# Designing a minibinder against a PqqD family protein

The target is a PqqD family protein from Chloroflexota, or possibly one domain of it. The site examined here includes several strands, their loops and neighboring helices.

Target sequence: MNNYPIIHPGLTWRLLDGEAVIVSPVTGEIRVLNQVGAEIWQMVANDFTFAQIVSAITKQYGLSAKEAESDLSNFLVDLEDRGLISWQK

Starting binder, 89 residues: DEKLFFFFNNKPGFSIKIDFEALRGSNRDAWKEILKGFSEVFGNEEIERVIEKKLEKIRKLPLKERLEGIADIAEFLLREAKKAEREAQ

Modelled complex:
Amino acid sequence: MNNYPIIHPGLTWRLLDGEAVIVSPVTGEIRVLNQVGAEIWQMVANDFTFAQIVSAITKQYGLSAKEAESDLSNFLVDLEDRGLISWQK
Amino acid sequence: DEKLFFFFNNKPGFSIKIDFEALRGSNRDAWKEILKGFSEVFGNEEIERVIEKKLEKIRKLPLKERLEGIADIAEFLLREAKKAEREAQ
């Protein structure tokens, strides 16, 4: 993917010890992301592209680009399916 | 689902789905469904009683404060999950 994921406007979210708690007043969903998910969430909040996030997690966790792309894609699709993000461009 | 410490590798954190209309209303049956949503993630009677008391207080607040209260409950559950993980070691 070469688009930007965008946090759905109107969410309330917080960090707790490196994990993220996300509350959506639109969908009514509460989601808790573990430390890795919260790091990705914060990169999305800072306007990282899909490719930039892949590069960051490959470097940080020693994953191949293929593994990182697959895991990241699955994670972001799950977030999109839950109405927590959308895609720009 | 036993899910509380999933890692990034294609295993996102946990989530709880709450009916958006229930969150807006004051109907007791609707708020019992909110409690059920939390209880399905955590099948501990002591935790359930704490959540129930917190929800009773939250229901009396304006919507914005209810969302913040829901986030507080999610933080509470995250702390309890981390505590349970440590004790299981």

All structures and binding changes described here are a computational model's predictions, not observations. The starting binder has no reliable placement on the target, and each candidate mutates the best design so far.

## 1. F7Q/N9K/F20L

If we swap in F7Q/N9K/F20L, does the predicted hold on the target change?

Result: Not really; predicted binding is about the same. Two aromatic rings leave binder helices 1 and 2 and a positive charge arrives, but the binder still has no settled position. The starting design stays.

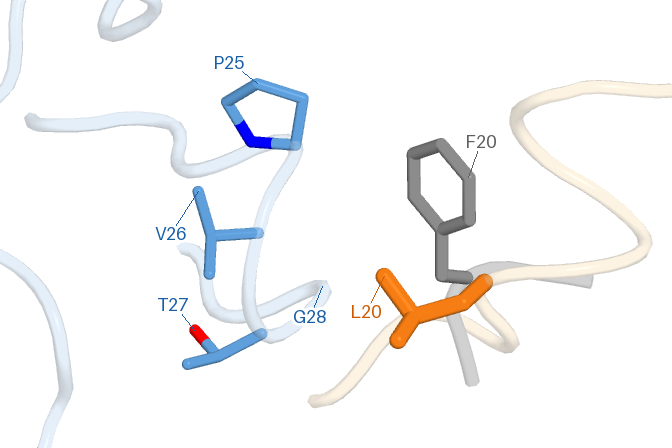
Binder F20L near target P25, V26, T27 and G28, with the old side chain gray, the new one orange and target residues blue. Each close-up shows one of several predicted models, with close polar atoms joined by dashes; the text goes by what most predictions agree on, which may be fewer bonds.

## 2. P12E/A71D

Does P12E/A71D improve predicted affinity?

Result: No, predicted affinity drops. The mutations add negative charges to a binder loop and helix 5. Neither version docks reliably, so contacts cannot explain the loss.

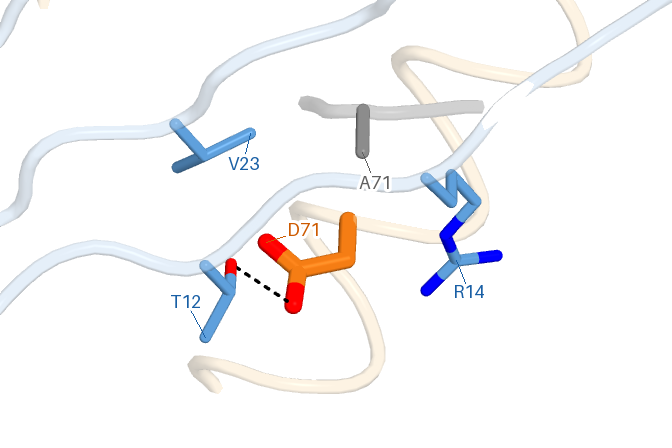
Binder A71D with target T12, R14 and V23.

## 3. D72Y/L78K/R79F

What would you expect from D72Y/L78K/R79F?

Result: Expect weaker binding. Binder helix 5 trades two charged residues for aromatics and a leucine for lysine. The placement remains uncertain, and so does the cause.

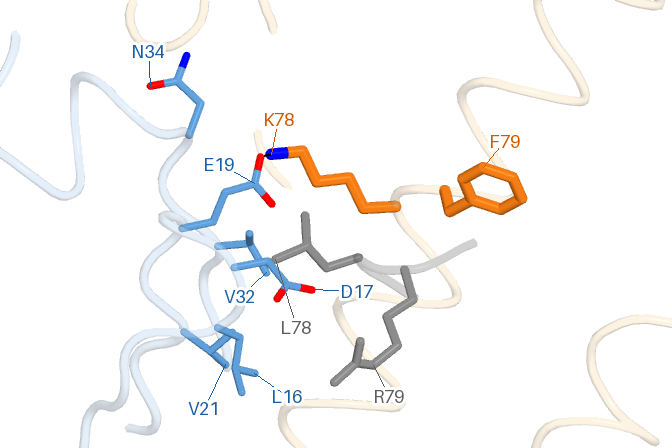
Binder L78K/R79F with target L16, E19, V21 and V32.

## 4. I16L/A71W/A74N

Would you expect I16L/A71W/A74N to loosen the binder's hold?

Result: Yes, the modelled hold loosens. Alongside a conservative strand mutation, two alanines in binder helix 5 become larger residues. Crowding is possible, but there is no dependable complex to confirm it.

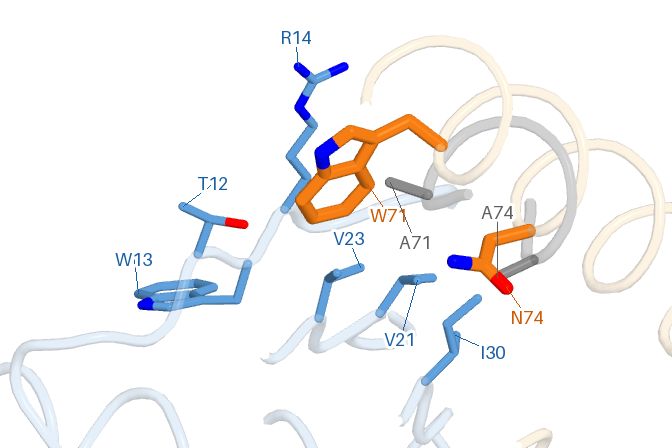
Binder A71W/A74N with target T12, R14, V21 and V23.

## 5. I16L/L67F/R79F

Is I16L/L67F/R79F predicted to be a stronger binder?

Result: No, it is predicted to bind about as well. Reshaping the strand residue and adding rings to binder helix 5 leaves the docking unresolved. The starting design remains the best design so far.

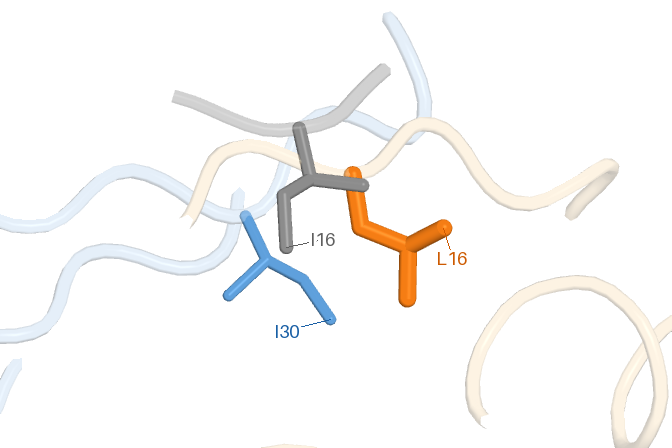
Binder I16L beside target I30.

## 6. I16V/F20P

With I16V/F20P swapped in, is the binder expected to hold on any differently?

Result: Yes, it is predicted to hold on better, and both mutations are carried forward. A defined complex now appears. Binder V16 makes a backbone hydrogen bond with target I30 and packs against it, while binder P20 rests on the target loop at V26 and T27.

Valine suits a strand, and rigid proline may help shape the chain just beyond it. Their separate contributions are unknown.

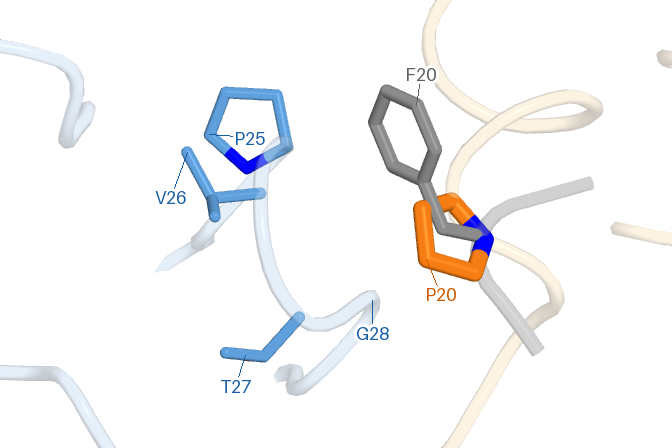
Binder F20P with target P25, V26, T27 and G28.

## 7. F5E/S15T

Can you tell whether F5E/S15T improves computed affinity?

Result: Computed affinity is about steady, so neither mutation is kept. Binder F5 lies against target D71 and L72, whereas E5 finds no lasting partner. Binder position 15 goes from grazing the target strand to packing against its E29. The effects may be small or may cancel.

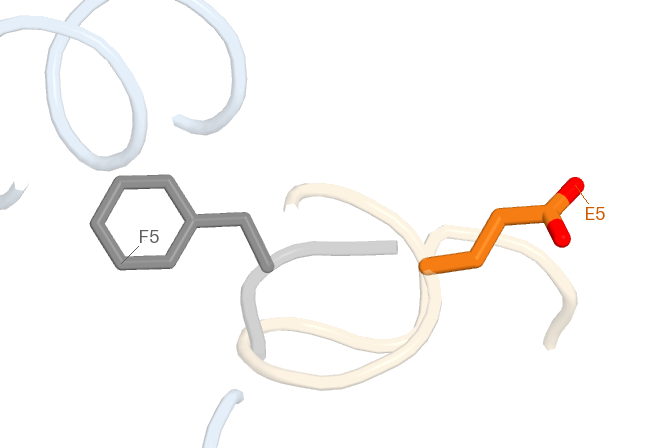
Binder F5E, with the old binder laid onto the new pose and no target residue close enough to draw.

## 8. F5W/F8R

What should we expect if F5W/F8R is applied?

Result: Expect roughly unchanged binding. Binder position 5 loses target D71 and L72, position 8 loses target F75, and binder K17 leaves target T27 and G28. Binder P12 gains target R31. These helix 1 contacts therefore seem dispensable, and the best design so far stays.

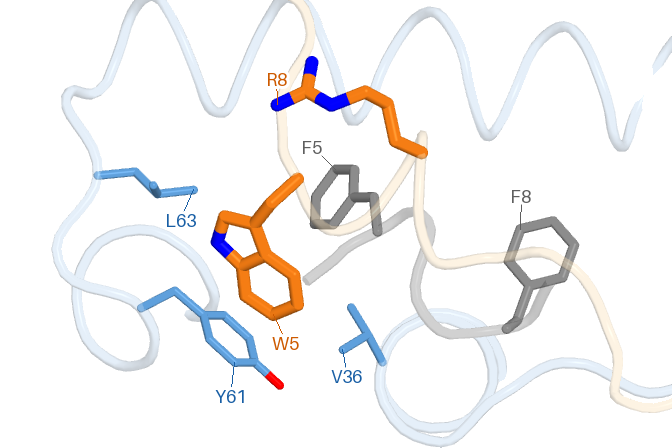
Binder F5W/F8R near target V36, Y61 and L63, with the old binder overlaid on the new pose.

## 9. K3G/F5M/N9R

Would you expect K3G/F5M/N9R to weaken the hold?

Result: No, the predicted hold is about the same, and nothing is kept. Binder K3 packs against target D71, which G3 does not. Binder M5 loses target L72 but stays on D71, adding a hydrogen bond from its own backbone. Binder position 9 gives up a faint contact with target R31. Helix 1 again appears tolerant.

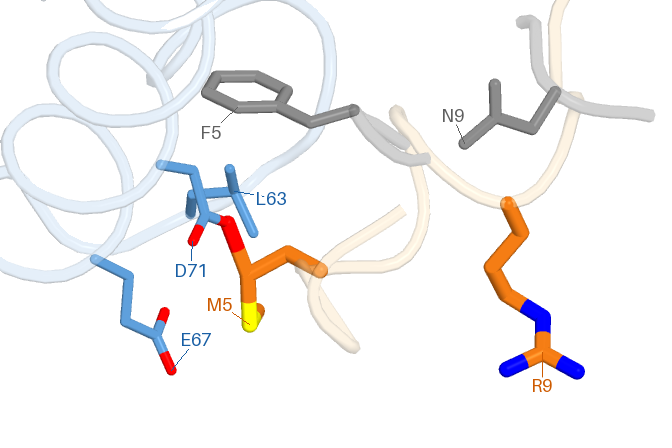
Binder F5M/N9R near target L63, E67 and D71, with the old binder overlaid on the new pose.

## 10. F7W/F8W

Is the F7W/F8W variant a stronger binder in the model?

Result: No, modelled binding is similar, and the candidate is set aside. Binder W7 retains the backbone hydrogen bond to target N34 but loses F7's packing against target N34 and V36. Binder W8 meets target F75 just as F8 does. Larger rings seem to offer no net benefit.

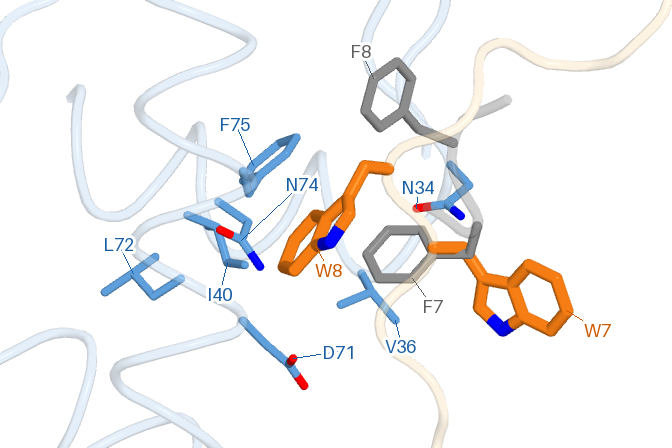
Binder F7W/F8W with target N34, V36, D71 and F75.

## 11. F8L/G13V/S15T

If we swap in F8L/G13V/S15T, does the modelled hold change?

Result: Yes, the binder is predicted to hold on far better, and all three mutations are kept. Where binder G13 only brushes target V32, V13 pairs with its backbone and packs against target V32 and N34. Binder T15 replaces serine's glancing contacts with hydrogen bonds to target E29 and the I30 backbone.

Binder L8 loses target F75, and packing shifts elsewhere, with binder F6 gaining target V36 and D71. Valine and threonine are beta-branched and favor extended chains, so better strand pairing is a plausible explanation, though no mutation is isolated.

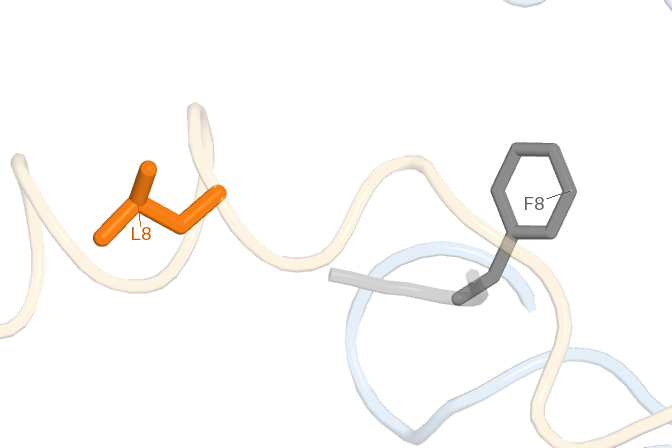
Binder F8L, with the old binder laid onto the new pose and no target residue within drawing range.

## 12. F14W/D72Y/K82N

Does F14W/D72Y/K82N raise the predicted affinity?

Result: No, predicted affinity drops sharply, and the binder no longer docks reliably. Beforehand, binder F14 pairs with and packs against target V32, binder D72 forms a salt bridge with target R14, and binder K82 forms one with target E19.

Neutral replacements cannot make those bridges, and tryptophan may crowd the paired strands. Any of these could contribute.

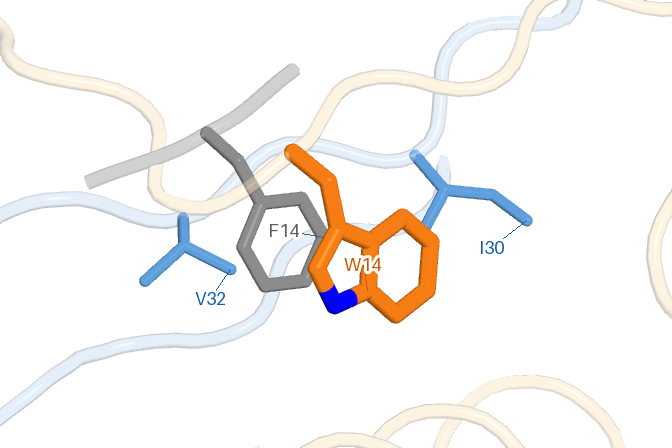
Binder F14W with target I30 and V32.

## 13. F6R/L23Y

What would you expect with F6R/L23Y in place?

Result: Expect much weaker binding. Binder F6 sits against target V36, I40, L63 and D71, while R6 makes no stable contact. Binder Y23 extends leucine's contact with target G28 to V23 and P25 and bonds to the G28 backbone, yet binder T15 loses its hydrogen bonds.

Arginine may suit the largely nonpolar patch poorly, or tyrosine may disturb the nearby strand. New contacts alone do not ensure a better design.

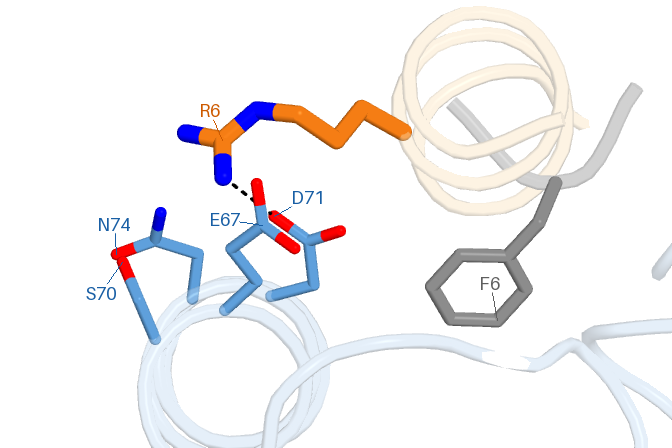
Binder F6R near target E67, S70, D71 and N74, with the old binder overlaid on the new pose.

## 14. F7K/N27D

Would you expect F7K/N27D to loosen the hold?

Result: No, the predicted hold tightens, and both mutations are carried forward. Binder F7 only grazes target D71, K7 has no steady partner, and binder loop position 27 has none before or after.

Elsewhere, binder T15 switches its hydrogen bond from target E29 to R31 while packing against E29, and binder F6 loses target V36 and D71. The contacts do not clearly explain the gain.

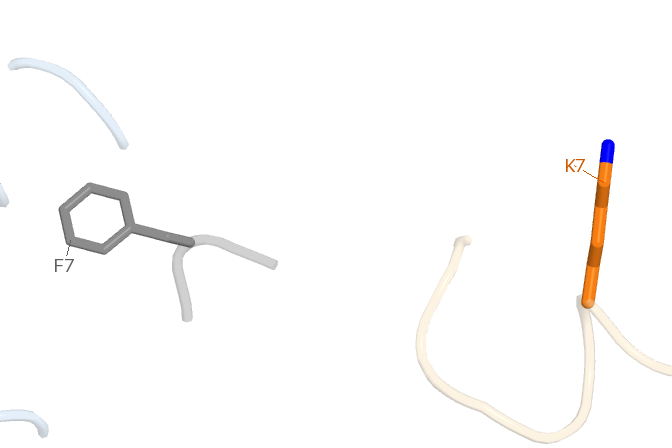
Binder F7K, with the old binder laid onto the new pose and no target residue near enough to show.

## 15. I18Y/R28K/I70L

Is I18Y/R28K/I70L predicted to bind more strongly?

Result: Yes, predicted binding is stronger, making this the best design so far. Binder Y18 preserves isoleucine's backbone pairing with target G28 and packing against I30. It adds packing against target G28 and E29 and a hydrogen bond to the target S24 backbone.

Binder L70 covers target V23 and I30 as isoleucine does, position 28 stays out of contact, and binder A71 and E75 gain target R14. Tyrosine's broad ring and polar tip offer a likely, though unisolated, explanation.

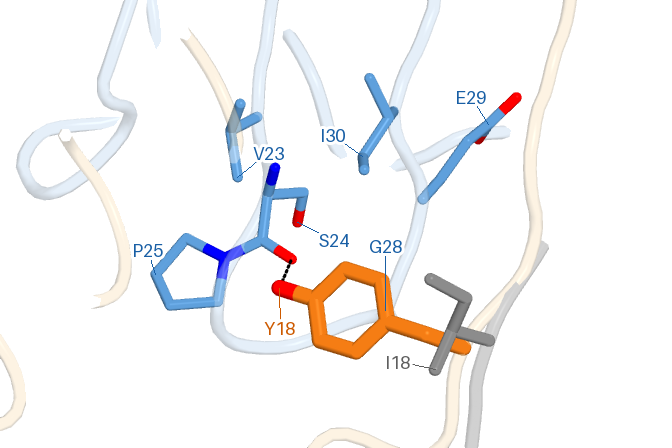
Binder I18Y with target S24, G28, E29 and I30.

## 16. N9K/I47V/A71L

If we swap in N9K/I47V/A71L, is the computed hold any different?

Result: Yes, the computed hold weakens. Binder K9 gains a salt bridge with target D71, and binder position 47 remains out of contact. Binder A71 touches only target R14, whereas L71 spreads across target T12, W13, R14, V21 and V23.

Meanwhile, binder E68 loses its backbone hydrogen bond to target R14, and binder A74 loses target V21. Leucine may be wedging helix 5 out of its close fit.

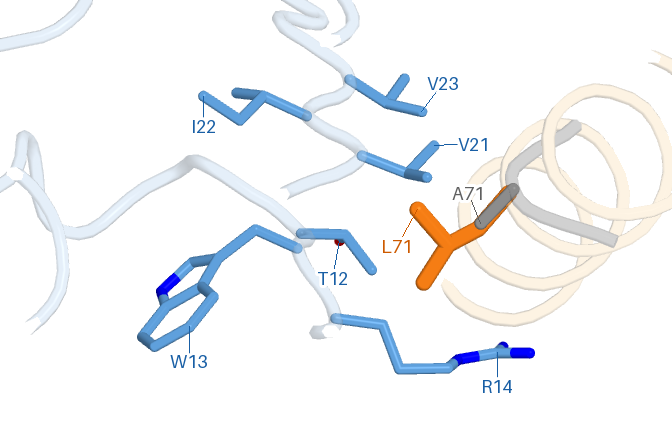
Binder A71L with target T12, W13, R14, V21 and V23.

## 17. E2S/N9K

Could you say whether E2S/N9K improves modelled affinity?

Result: Modelled affinity stays about level, so neither mutation is kept. Both binder positions previously lack steady contacts. Now S2 meets target L63, while K9 packs against target V36, D71 and F75 and bonds to the D71 backbone. Binder F5 also gains target I40, I57 and L63. Extra contact with these target helices seems to bring little.

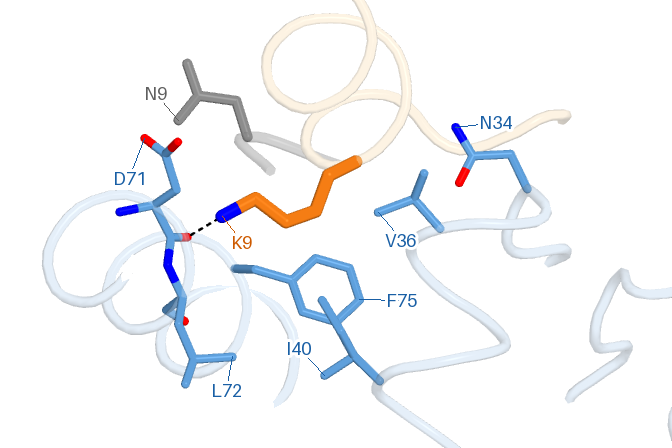
Binder N9K near target V36, D71 and F75, with the old binder overlaid on the new pose.

## 18. E2S/F42L/A71L

What would you expect from applying E2S/F42L/A71L?

Result: Expect weaker binding. Binder S2 just brushes target L63, and binder position 42 stays off the interface. Binder L71 reaches beyond target R14 to W13, V21 and V23, and the same binder E68 and A74 contacts disappear as in candidate 16.

Since E2S/N9K is about neutral, the shared A71L is the likeliest cause of both losses, although I47V and F42L are not ruled out.

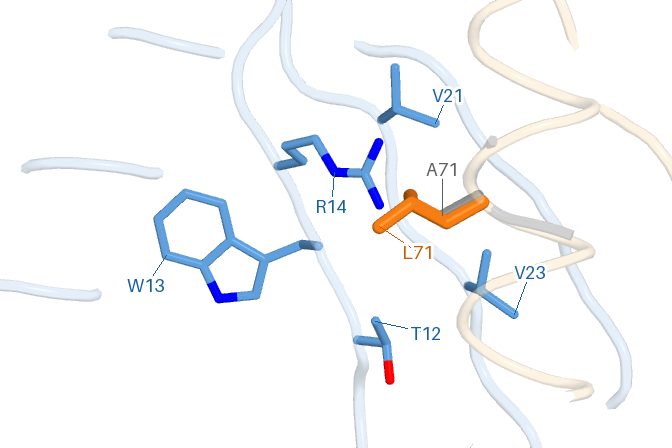
Binder A71L with target W13, R14, V21 and V23.

## 19. V13G/T15S/Y18I

Would you expect V13G/T15S/Y18I to loosen the binder's hold?

Result: Yes, the predicted hold loosens greatly when these starting residues return. Binder G13 loses valine's pairing with target V32 and packing against V32 and N34. Binder S15 bonds to target E29 instead of R31. Binder I18 still pairs with target G28 but loses S24 and E29. This supports the importance of the three strand positions as a group.

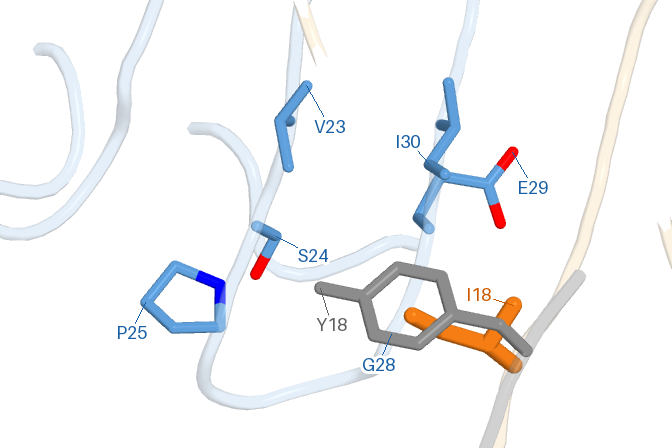
Binder Y18I with target S24, G28, E29 and I30.

## The final design and what the target wants

The best design overall is candidate 15, which carries F7K/F8L/G13V/S15T/I16V/I18Y/F20P/N27D/R28K/I70L. It is predicted to bind far better than the start, with a confidently modelled interface.

Final sequence: DEKLFFKLNNKPVFTVKYDPEALRGSDKDAWKEILKGFSEVFGNEEIERVIEKKLEKIRKLPLKERLEGLADIAEFLLREAKKAEREAQ

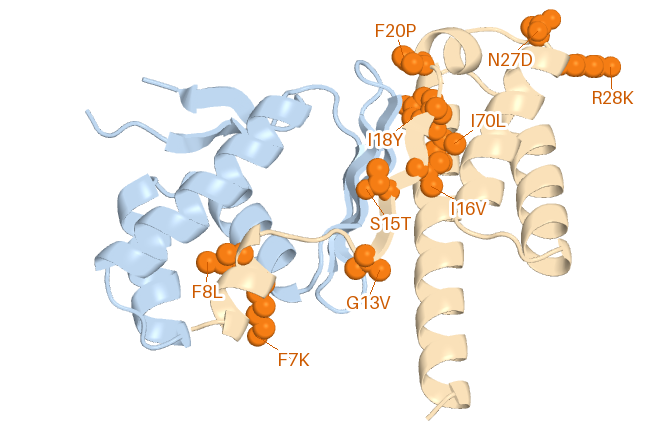
The whole final complex, with the target pale blue, the binder pale orange and side chains that differ from the start as orange spheres.

The predictions favor a binder strand that pairs with the backbone of target G28, I30 and V32. They prefer beta-branched V13, T15 and V16 along that strand, with F14 retained and Y18 supplying both a ring and a hydrogen bond. Just beyond it, compact binder P20 meets the target loop. These preferences all come from grouped mutations.

They also favor a closely seated binder helix 5. Its nonpolar L67, L70, A74 and L78 cover target P25, V23, I30, V21 and V32, and position 71 appears best kept small. Acidic binder E68, D72 and E75 surround target R14, while basic binder K82 meets target E19.

The predictions argue against combinations that return the strand to G13, S15 and I18, put bulk or negative charge at binder position 71, or remove the salt bridges while enlarging binder F14. Helix 1 tolerates many mutations, with F6R/L23Y a clear warning, but adding contacts there brings little predicted benefit.